Variants of a minibinder against a bacterial rhodanese domain-containing protein

The target was a bacterial rhodanese domain-containing protein: MNKGASPVIGEVNPSDAWKILSEDADARLIDVRTSAEWGFVGVPDLTGLGHSLVCVEWAGFPGMSKNARFAAEVEEALAGHIPSKFLFLCRSGARSLSAAALVLDHFAQKGIEVECLNVAEGFEGDLDGQKHRGTTNGWKSRGLAWRQS

The starting minibinder had this sequence: SEEEKEREEKIKKLKEFFKEVIIALRKFYSDEEIEKMVEDNLSNPEEDKSGGDDPTATGYLEYSISIAVNRFLQLGFTKEEIKKLREEILQ

Here is the predicted structure of the unmutated complex.
């Protein structure tokens, strides 16, 4: 019976994502924000965990058109090793949910079982009552390591 | 020095991004509306002007103005220097 439980995108908050990455050297974090966000807002800093961040845009500036090569670019970044667990991160959780679903389906079509988790809250999190990000929830608000270039 | 060259490259990329954002905004907004968007961000630099969590093209462009303005300020640009950059782009 097809109940859909295994194909469903899992969800973790940023603190749980950090814990998973710290405990599983095979897991990979995929940041699907735009290059402008990486360059001008900042990125997760995984160096203390011995992980490298995978950066692949889900949608591109300025029109936010979908990256037609998204799955191919993710695979290229894996350099021939497919992890059993992917975590996906964007600004606040929406783009990364779409990205996680696409990657799960991509590997399922190849007969490869992977776990895909959406990092809820994202890097910057939700707007607060004054329309600011980074104070309500998210990677930065939780005090997880990050850097700005 | 290498540090000066890295800083100059960051500023160059940020200016190019700002220009691209403003040019893209002109497809949707008047020059006066764009001027006001930049002025609002200079007055409230930490406020995110984008709509919602799933950005539309226009929502992302509004967010991109806040990204650029905040980064210019972090790099030590004055409000007047940022206004001048906007004016030069809109000429």
């Amino acid at each position: 019976m097809n109940k859909g439980a295994s194909p469903v995108i899992g969800e973790v908050n940023p603190s749980d994502a950090w814990k998973i990455l710290s405990e599983d050297a095979d897991a990979r974090l995929i940041d699907v924000r735009t290059s402008a966000e990486w360059g001008f807002v900042g990125v997760p800093d995984l160096t203390g965990l011995g992980h490298s961040l995978v950066c692949v845009e889900w949608a591109g500036f300025p029109g936010m058109s979908k990256n037609a090569r998204f799955a191919a670019e993710v695979e290229e970044a894996l350099a021939g090793h497919i992890p059993s667990k992917f975590l996906f991160l964007c600004r606040s959780g929406a783009r990364s949910l779409s990205a996680a679903a696409l990657v799960l389906d991509h590997f399922a079509q190849k007969g490869i079982e992977v776990e895909c988790l959406n990092v809820a809250e994202g890097f910057e999190g939700d707007l607060d009552g004054q329309k600011h990000r980074g104070t309500t929830n998210g990677w930065k608000s939780r005090g997880l390591a990050w850097r700005q270039s | 020095s290498e540090e000066e060259k890295e800083r100059e490259e960051k500023i160059k990329k940020l200016k190019e991004f700002f220009k691209e954002v403003i040019i893209a905004l002109r497809k949707f907004y008047s020059d006066e509306e764009i001027e006001k968007m930049v002025e609002d961000n200079l007055s409230n630099p930490e406020e995110d002007k984008s709509g919602g969590d799933d950005p539309t093209a226009t929502g992302y462009l509004e967010y991109s103005i806040s990204i650029a303005v905040n980064r210019f300020l972090q790099l030590g640009f004055t409000k007047e220097e940022i206004k001048k950059l906007r004016e030069e782009i809109l000429q």

Every structure, and every verdict on whether binding rose, fell or held, was computed rather than measured.

The first variant changed the binder's glutamate 46 to glycine, and the prediction suggested better binding. This loop residue had rested against the target's His132, whereas glycine only grazed Lys131 and His132. The contacts did not explain the gain, though glycine may have let the loop bend more easily. This variant became the current lead.

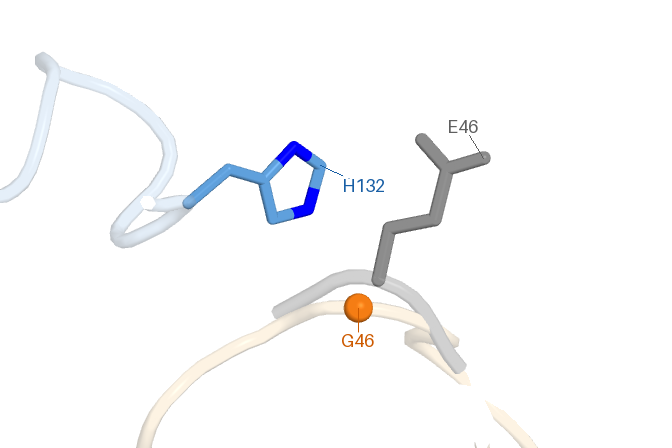
Glutamate 46 to glycine, with the old side chain in gray, the new residue in orange and the target's His132 in blue. In every panel, a dashed line is a polar contact in that particular model; some don't hold up in repeat predictions, and the text doesn't count them.

Leucine 61 to tryptophan, set against the current lead, was predicted to bind far more weakly. In helix 3, leucine had touched the target's Phe61. Tryptophan reached Pro62 as well, but the binder's Ala57 lost contact with the target's Gly63, so the bulky ring may have wedged the surfaces apart. Leucine stayed.

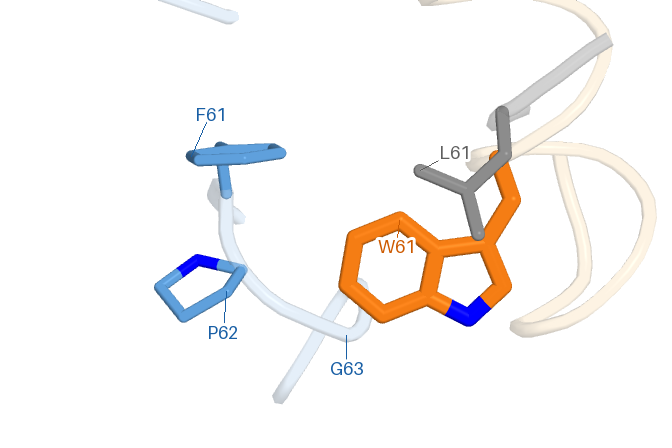
Leucine 61 to tryptophan, beside the target's Phe61, Pro62 and Gly63.

Lysine 13 to isoleucine, alanine 24 to lysine and aspartate 48 to leucine together seemed to hurt predicted binding badly. The first two positions, in helix 1, had only brushed the target. In the loop, Asp48 had formed salt bridges with the target's Arg91 and Arg133, touched Leu127 and paired its backbone with that of Lys131. Leucine may have suited those polar surroundings poorly, but the variant could not be placed reliably on the target, and no single substitution could be blamed. All were dropped.

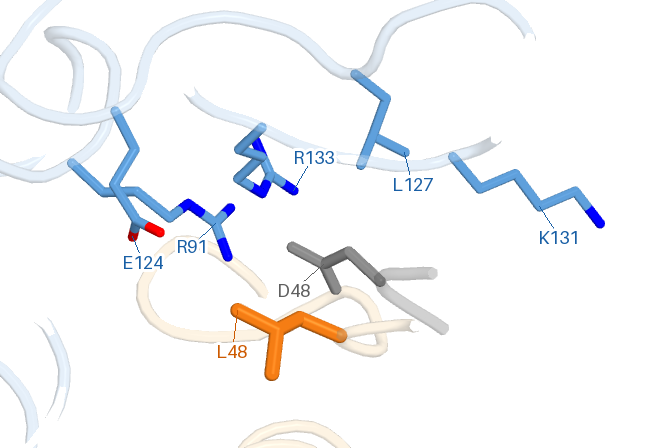
Aspartate 48 to leucine, among the target's Arg91, Leu127, Lys131 and Arg133.

With glutamate 47 to tyrosine, the binder was expected to bind far more avidly. The loop glutamate had skimmed the target's Gln130, Lys131 and His132, while tyrosine settled against Lys131. An aromatic ring can lie along a lysine's hydrocarbon stem, which perhaps outweighed the loss of hydrogen bonds from the binder's Ser50 and Gln74 to the target's Arg91 and Gln148, respectively. This became the current lead.

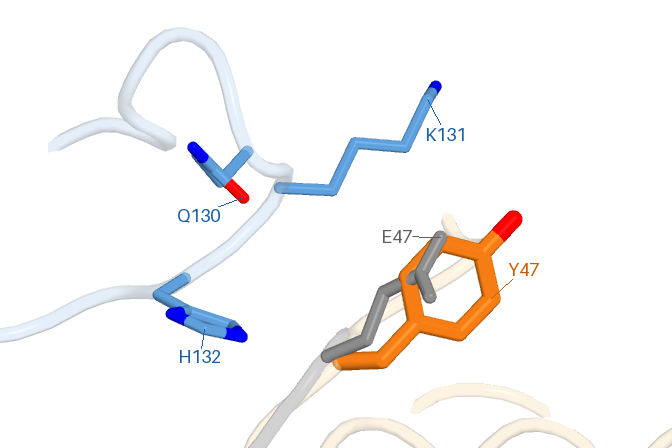
Glutamate 47 to tyrosine, near the target's Gln130, Lys131 and His132.

In the model, lysine 10 to leucine, valine 21 to threonine and serine 64 to alanine appeared to leave the binder better at binding. In helix 1, position 10 traded a glancing contact with the target's Ser149 for packing against Phe40, while position 21 eased away from the target's Phe61. Position 64, in helix 3, stayed at the fringe of that same ring, and the binder's Gln74 regained its hydrogen bond. Leucine on an aromatic surface was a plausible source of the gain, but it was never tested alone. All three entered the current lead.

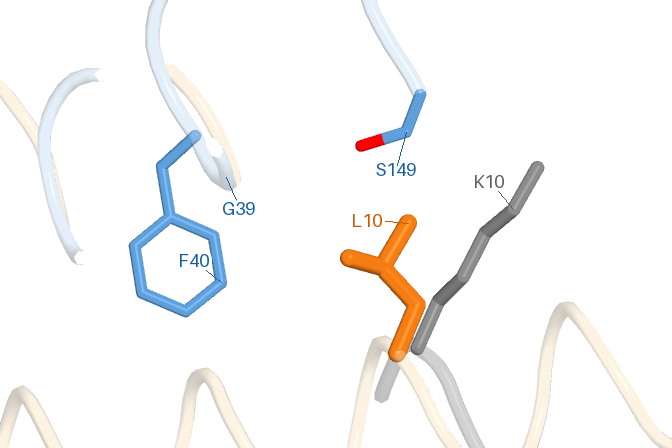
Lysine 10 to leucine, with the target's Gly39, Phe40 and Ser149.

Lysine 13 to valine, leucine 14 to methionine and alanine 57 to threonine were computed to be a probable impairment. Both helix 1 positions still lay against the target's Phe40. In helix 3, threonine kept alanine's contact with the target's Gly63 and added a hydrogen bond to its backbone, but the binder's Tyr60 stopped packing against the target's Glu37. The cause remained unclear, and the variant was set aside.

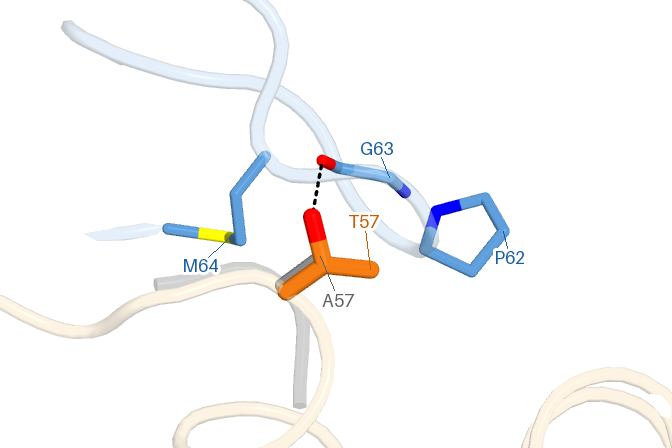
Alanine 57 to threonine, beside the target's Pro62, Gly63 and Met64.

For aspartate 48 to glutamine, the calculation suggested unchanged binding. Glutamine preserved the loop's contact with the target's Leu127 and the backbone pairing with Lys131, and it replaced the salt bridge to Arg133 with a hydrogen bond and packing. A negative charge therefore seemed dispensable here. The current lead kept aspartate.

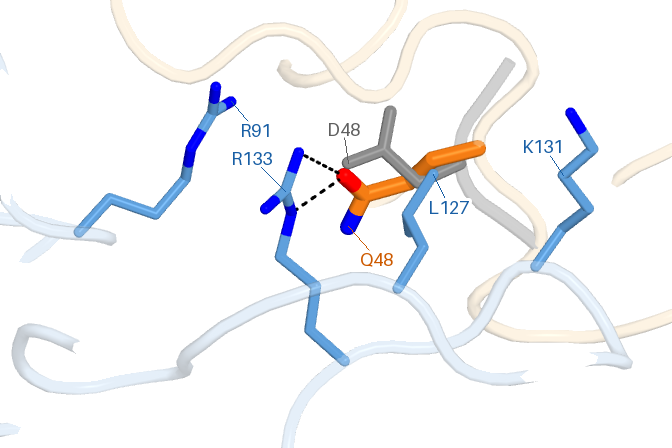
Aspartate 48 to glutamine, among the target's Arg91, Leu127, Lys131 and Arg133.

Asparagine 44 to valine, proline 55 to isoleucine and arginine 86 to methionine were together predicted to be about equivalent to the current lead. In the loop, valine gave up hydrogen bonds to the target's Gln130 and His132 and leaned on Lys131, while isoleucine loosened proline's contact with the target's Arg95. Position 86, in helix 4, made no lasting contact either way. A new salt bridge from the binder's Asp54 to the target's Arg91 may have offset the losses. None was carried forward.

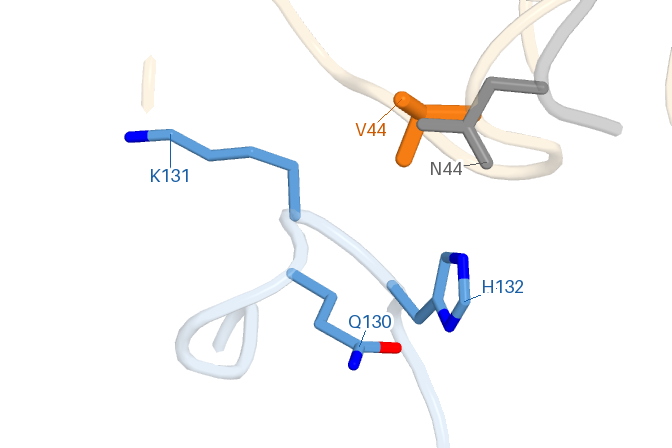
Asparagine 44 to valine, near the target's Gln130, Lys131 and His132.

Serine 50 to alanine seemed neutral for predicted binding. Removing the hydroxyl cost this loop residue its hydrogen bond to the target's Arg133 and left it without a regular partner, so that bond probably contributed little. Serine remained.

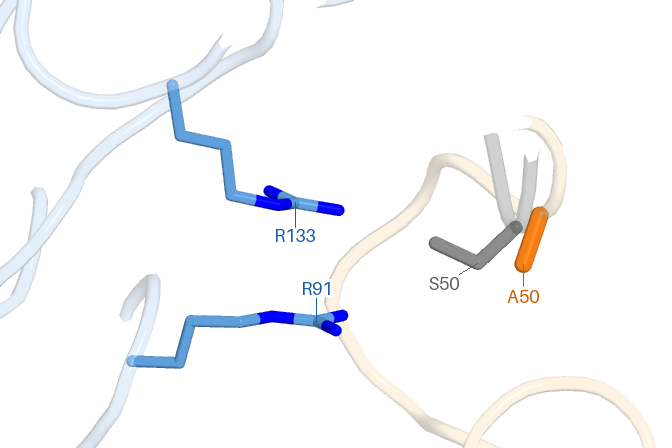
Serine 50 to alanine, with the target's Arg91 and Arg133.

With leucine 61 to aspartate, the binder was expected to bind less avidly. In the current lead, leucine lightly touched the target's Phe61 and Pro62, whereas aspartate just reached Gly63. Contacts shifted elsewhere in both directions, and the binder's Ala57 again came away from the target's Gly63. Taken with the tryptophan result, this suggested a preference for a medium-sized nonpolar side chain, and leucine was retained.

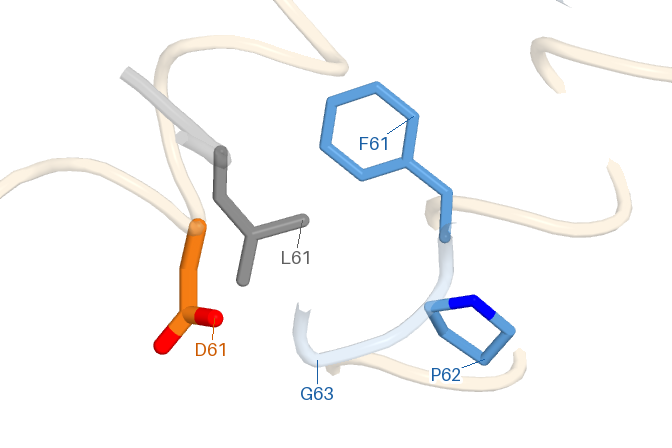
Leucine 61 to aspartate, beside the target's Phe61, Pro62 and Gly63.

As modelled, glutamate 20 to leucine, alanine 64 to tyrosine and glutamine 74 to threonine left the binder worse at binding. Position 20, in helix 1, stayed against the target's Phe61, while position 74, in helix 3, lost its hydrogen bond to the target's Gln148. Unlike alanine, the new tyrosine pressed against the target's Glu37, Phe61 and Met64 and hydrogen-bonded to Thr34. The binder's Tyr60 meanwhile left Thr34 for the target's Arg95. One tyrosine may have displaced the other, although the substitutions' effects could not be separated. The current lead stood.

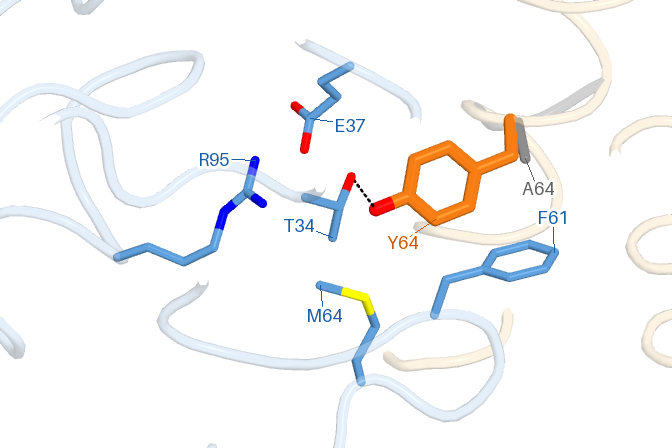
Alanine 64 to tyrosine, among the target's Thr34, Glu37, Phe61, Met64 and Arg95.

Asparagine 44 to serine was a probable wash in the prediction. The shorter loop residue kept a hydrogen bond to the target's His132, but lost the packing there and the bond to the backbone of Gln130. As with valine, those contacts looked expendable. Asparagine stayed.

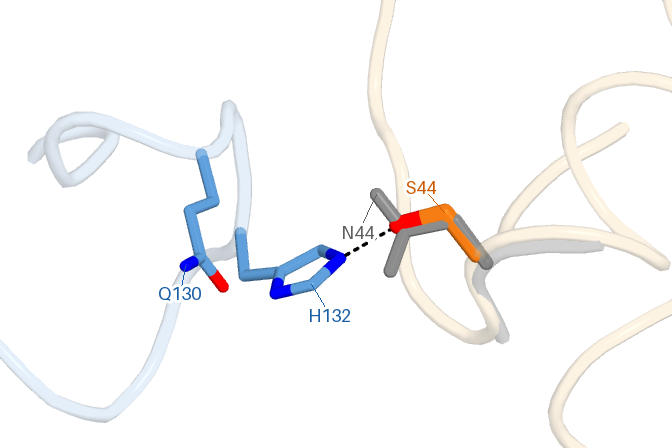
Asparagine 44 to serine, near the target's Gln130 and His132.

Modelling aspartate 48 to histidine suggested essentially unchanged binding. Like glutamine, histidine maintained the contacts with the target's Leu127 and Lys131 and hydrogen-bonded to Arg133 in place of the salt bridge. A polar partner for that arginine appeared to be enough. The substitution was not adopted.

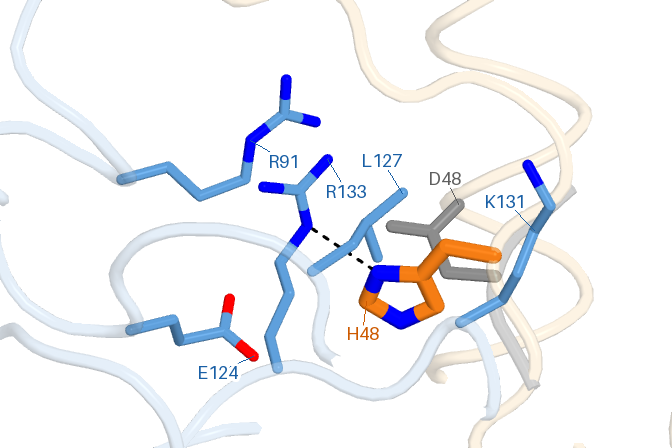
Aspartate 48 to histidine, among the target's Arg91, Leu127, Lys131 and Arg133.

Alanine 57 to proline came out about level with the current lead in computed binding. Both residues sat against the target's Gly63. Proline often disrupts helices, but was perhaps tolerated because this position lay near the start of helix 3. Alanine was kept.

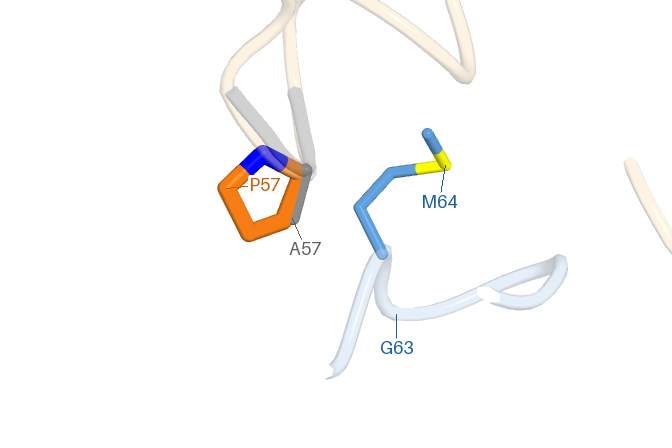
Alanine 57 to proline, beside the target's Gly63 and Met64.

Glycine 52 to serine seemed to make little difference to predicted binding. Glycine's backbone hydrogen bond to the target's Arg91 gave way to faint contacts with Arg91, Ser92, Asp126, Leu127 and Arg133. The loop apparently had room for a small side chain, but the current lead retained glycine.

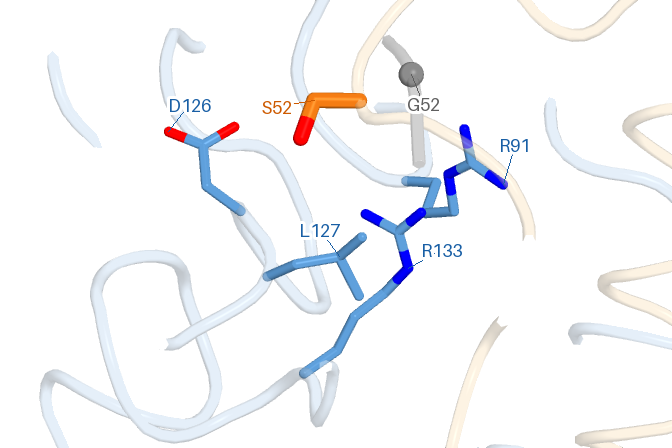
Glycine 52 to serine, with the target's Arg91, Asp126, Leu127 and Arg133.

With proline 55 to aspartate, the binder was expected to bind much as before. The loop proline had rested on the target's Arg95, while aspartate only skirted Met64 and Arg95. No salt bridge formed despite the opposite charges, which may explain why nothing was gained. Proline remained.

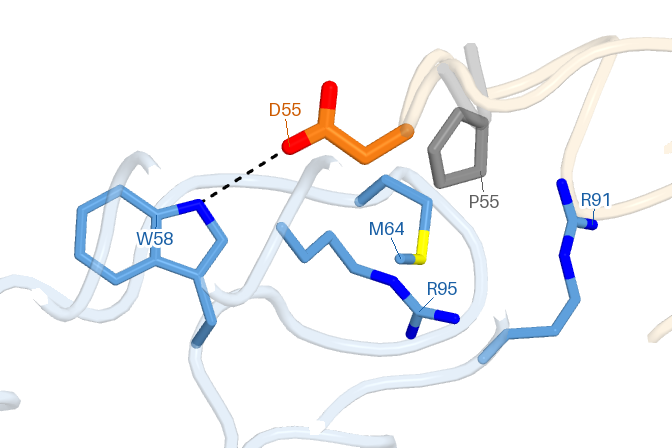
Proline 55 to aspartate, near the target's Trp58, Met64, Arg91 and Arg95.

The best design overall thus combined lysine 10 to leucine, valine 21 to threonine, glutamate 46 to glycine, glutamate 47 to tyrosine and serine 64 to alanine. It was predicted to bind far better than the start, with a confidently modelled interface.

Its sequence was: SEEEKEREELIKKLKEFFKETIIALRKFYSDEEIEKMVEDNLSNPGYDKSGGDDPTATGYLEYAISIAVNRFLQLGFTKEEIKKLREEILQ

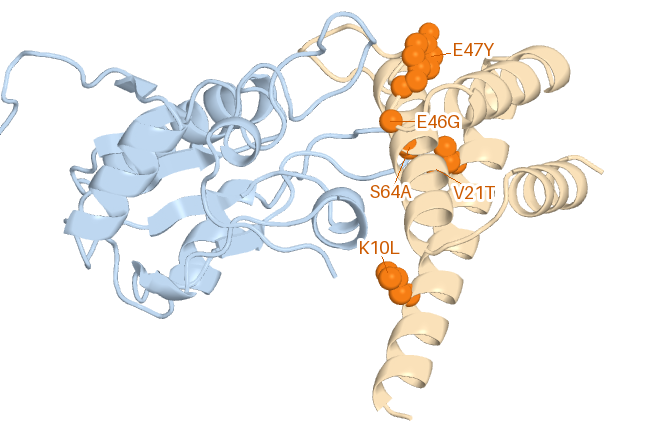
The whole final complex, with the target in pale blue, the binder in pale orange and the side chains that differ from the start as orange spheres.

So what did this target want from a binder? The predictions favored nonpolar cover for its Phe40, supplied by the binder's Leu10, Leu14, Phe17 and Ile67, with Phe17 also reaching the target's Phe61. From helix 3, Tyr60 and Tyr63 combined aromatic packing with hydrogen bonds to the target's Thr34, Glu37 and Glu124, while the binder's Arg71 and Gln74 bonded to the target's Ser149 and Gln148. None of these binder positions was varied alone, so their roles rested mainly on the modelled structure.

In the binder's loop, the predictions favored glycine at 46 and tyrosine at 47 over glutamate, and accepted aspartate, glutamine or histidine at 48 as a partner for the target's Arg133. Binder positions 44, 50, 52 and 55 tolerated the substitutions tried, and 57 took alanine or proline. The predictions argued most directly against a bulky ring or a negative charge in place of the binder's Leu61. More tentatively, since these came with other substitutions, they also argued against leucine at 48 and against a large residue at 64 that could crowd the binder's Tyr60.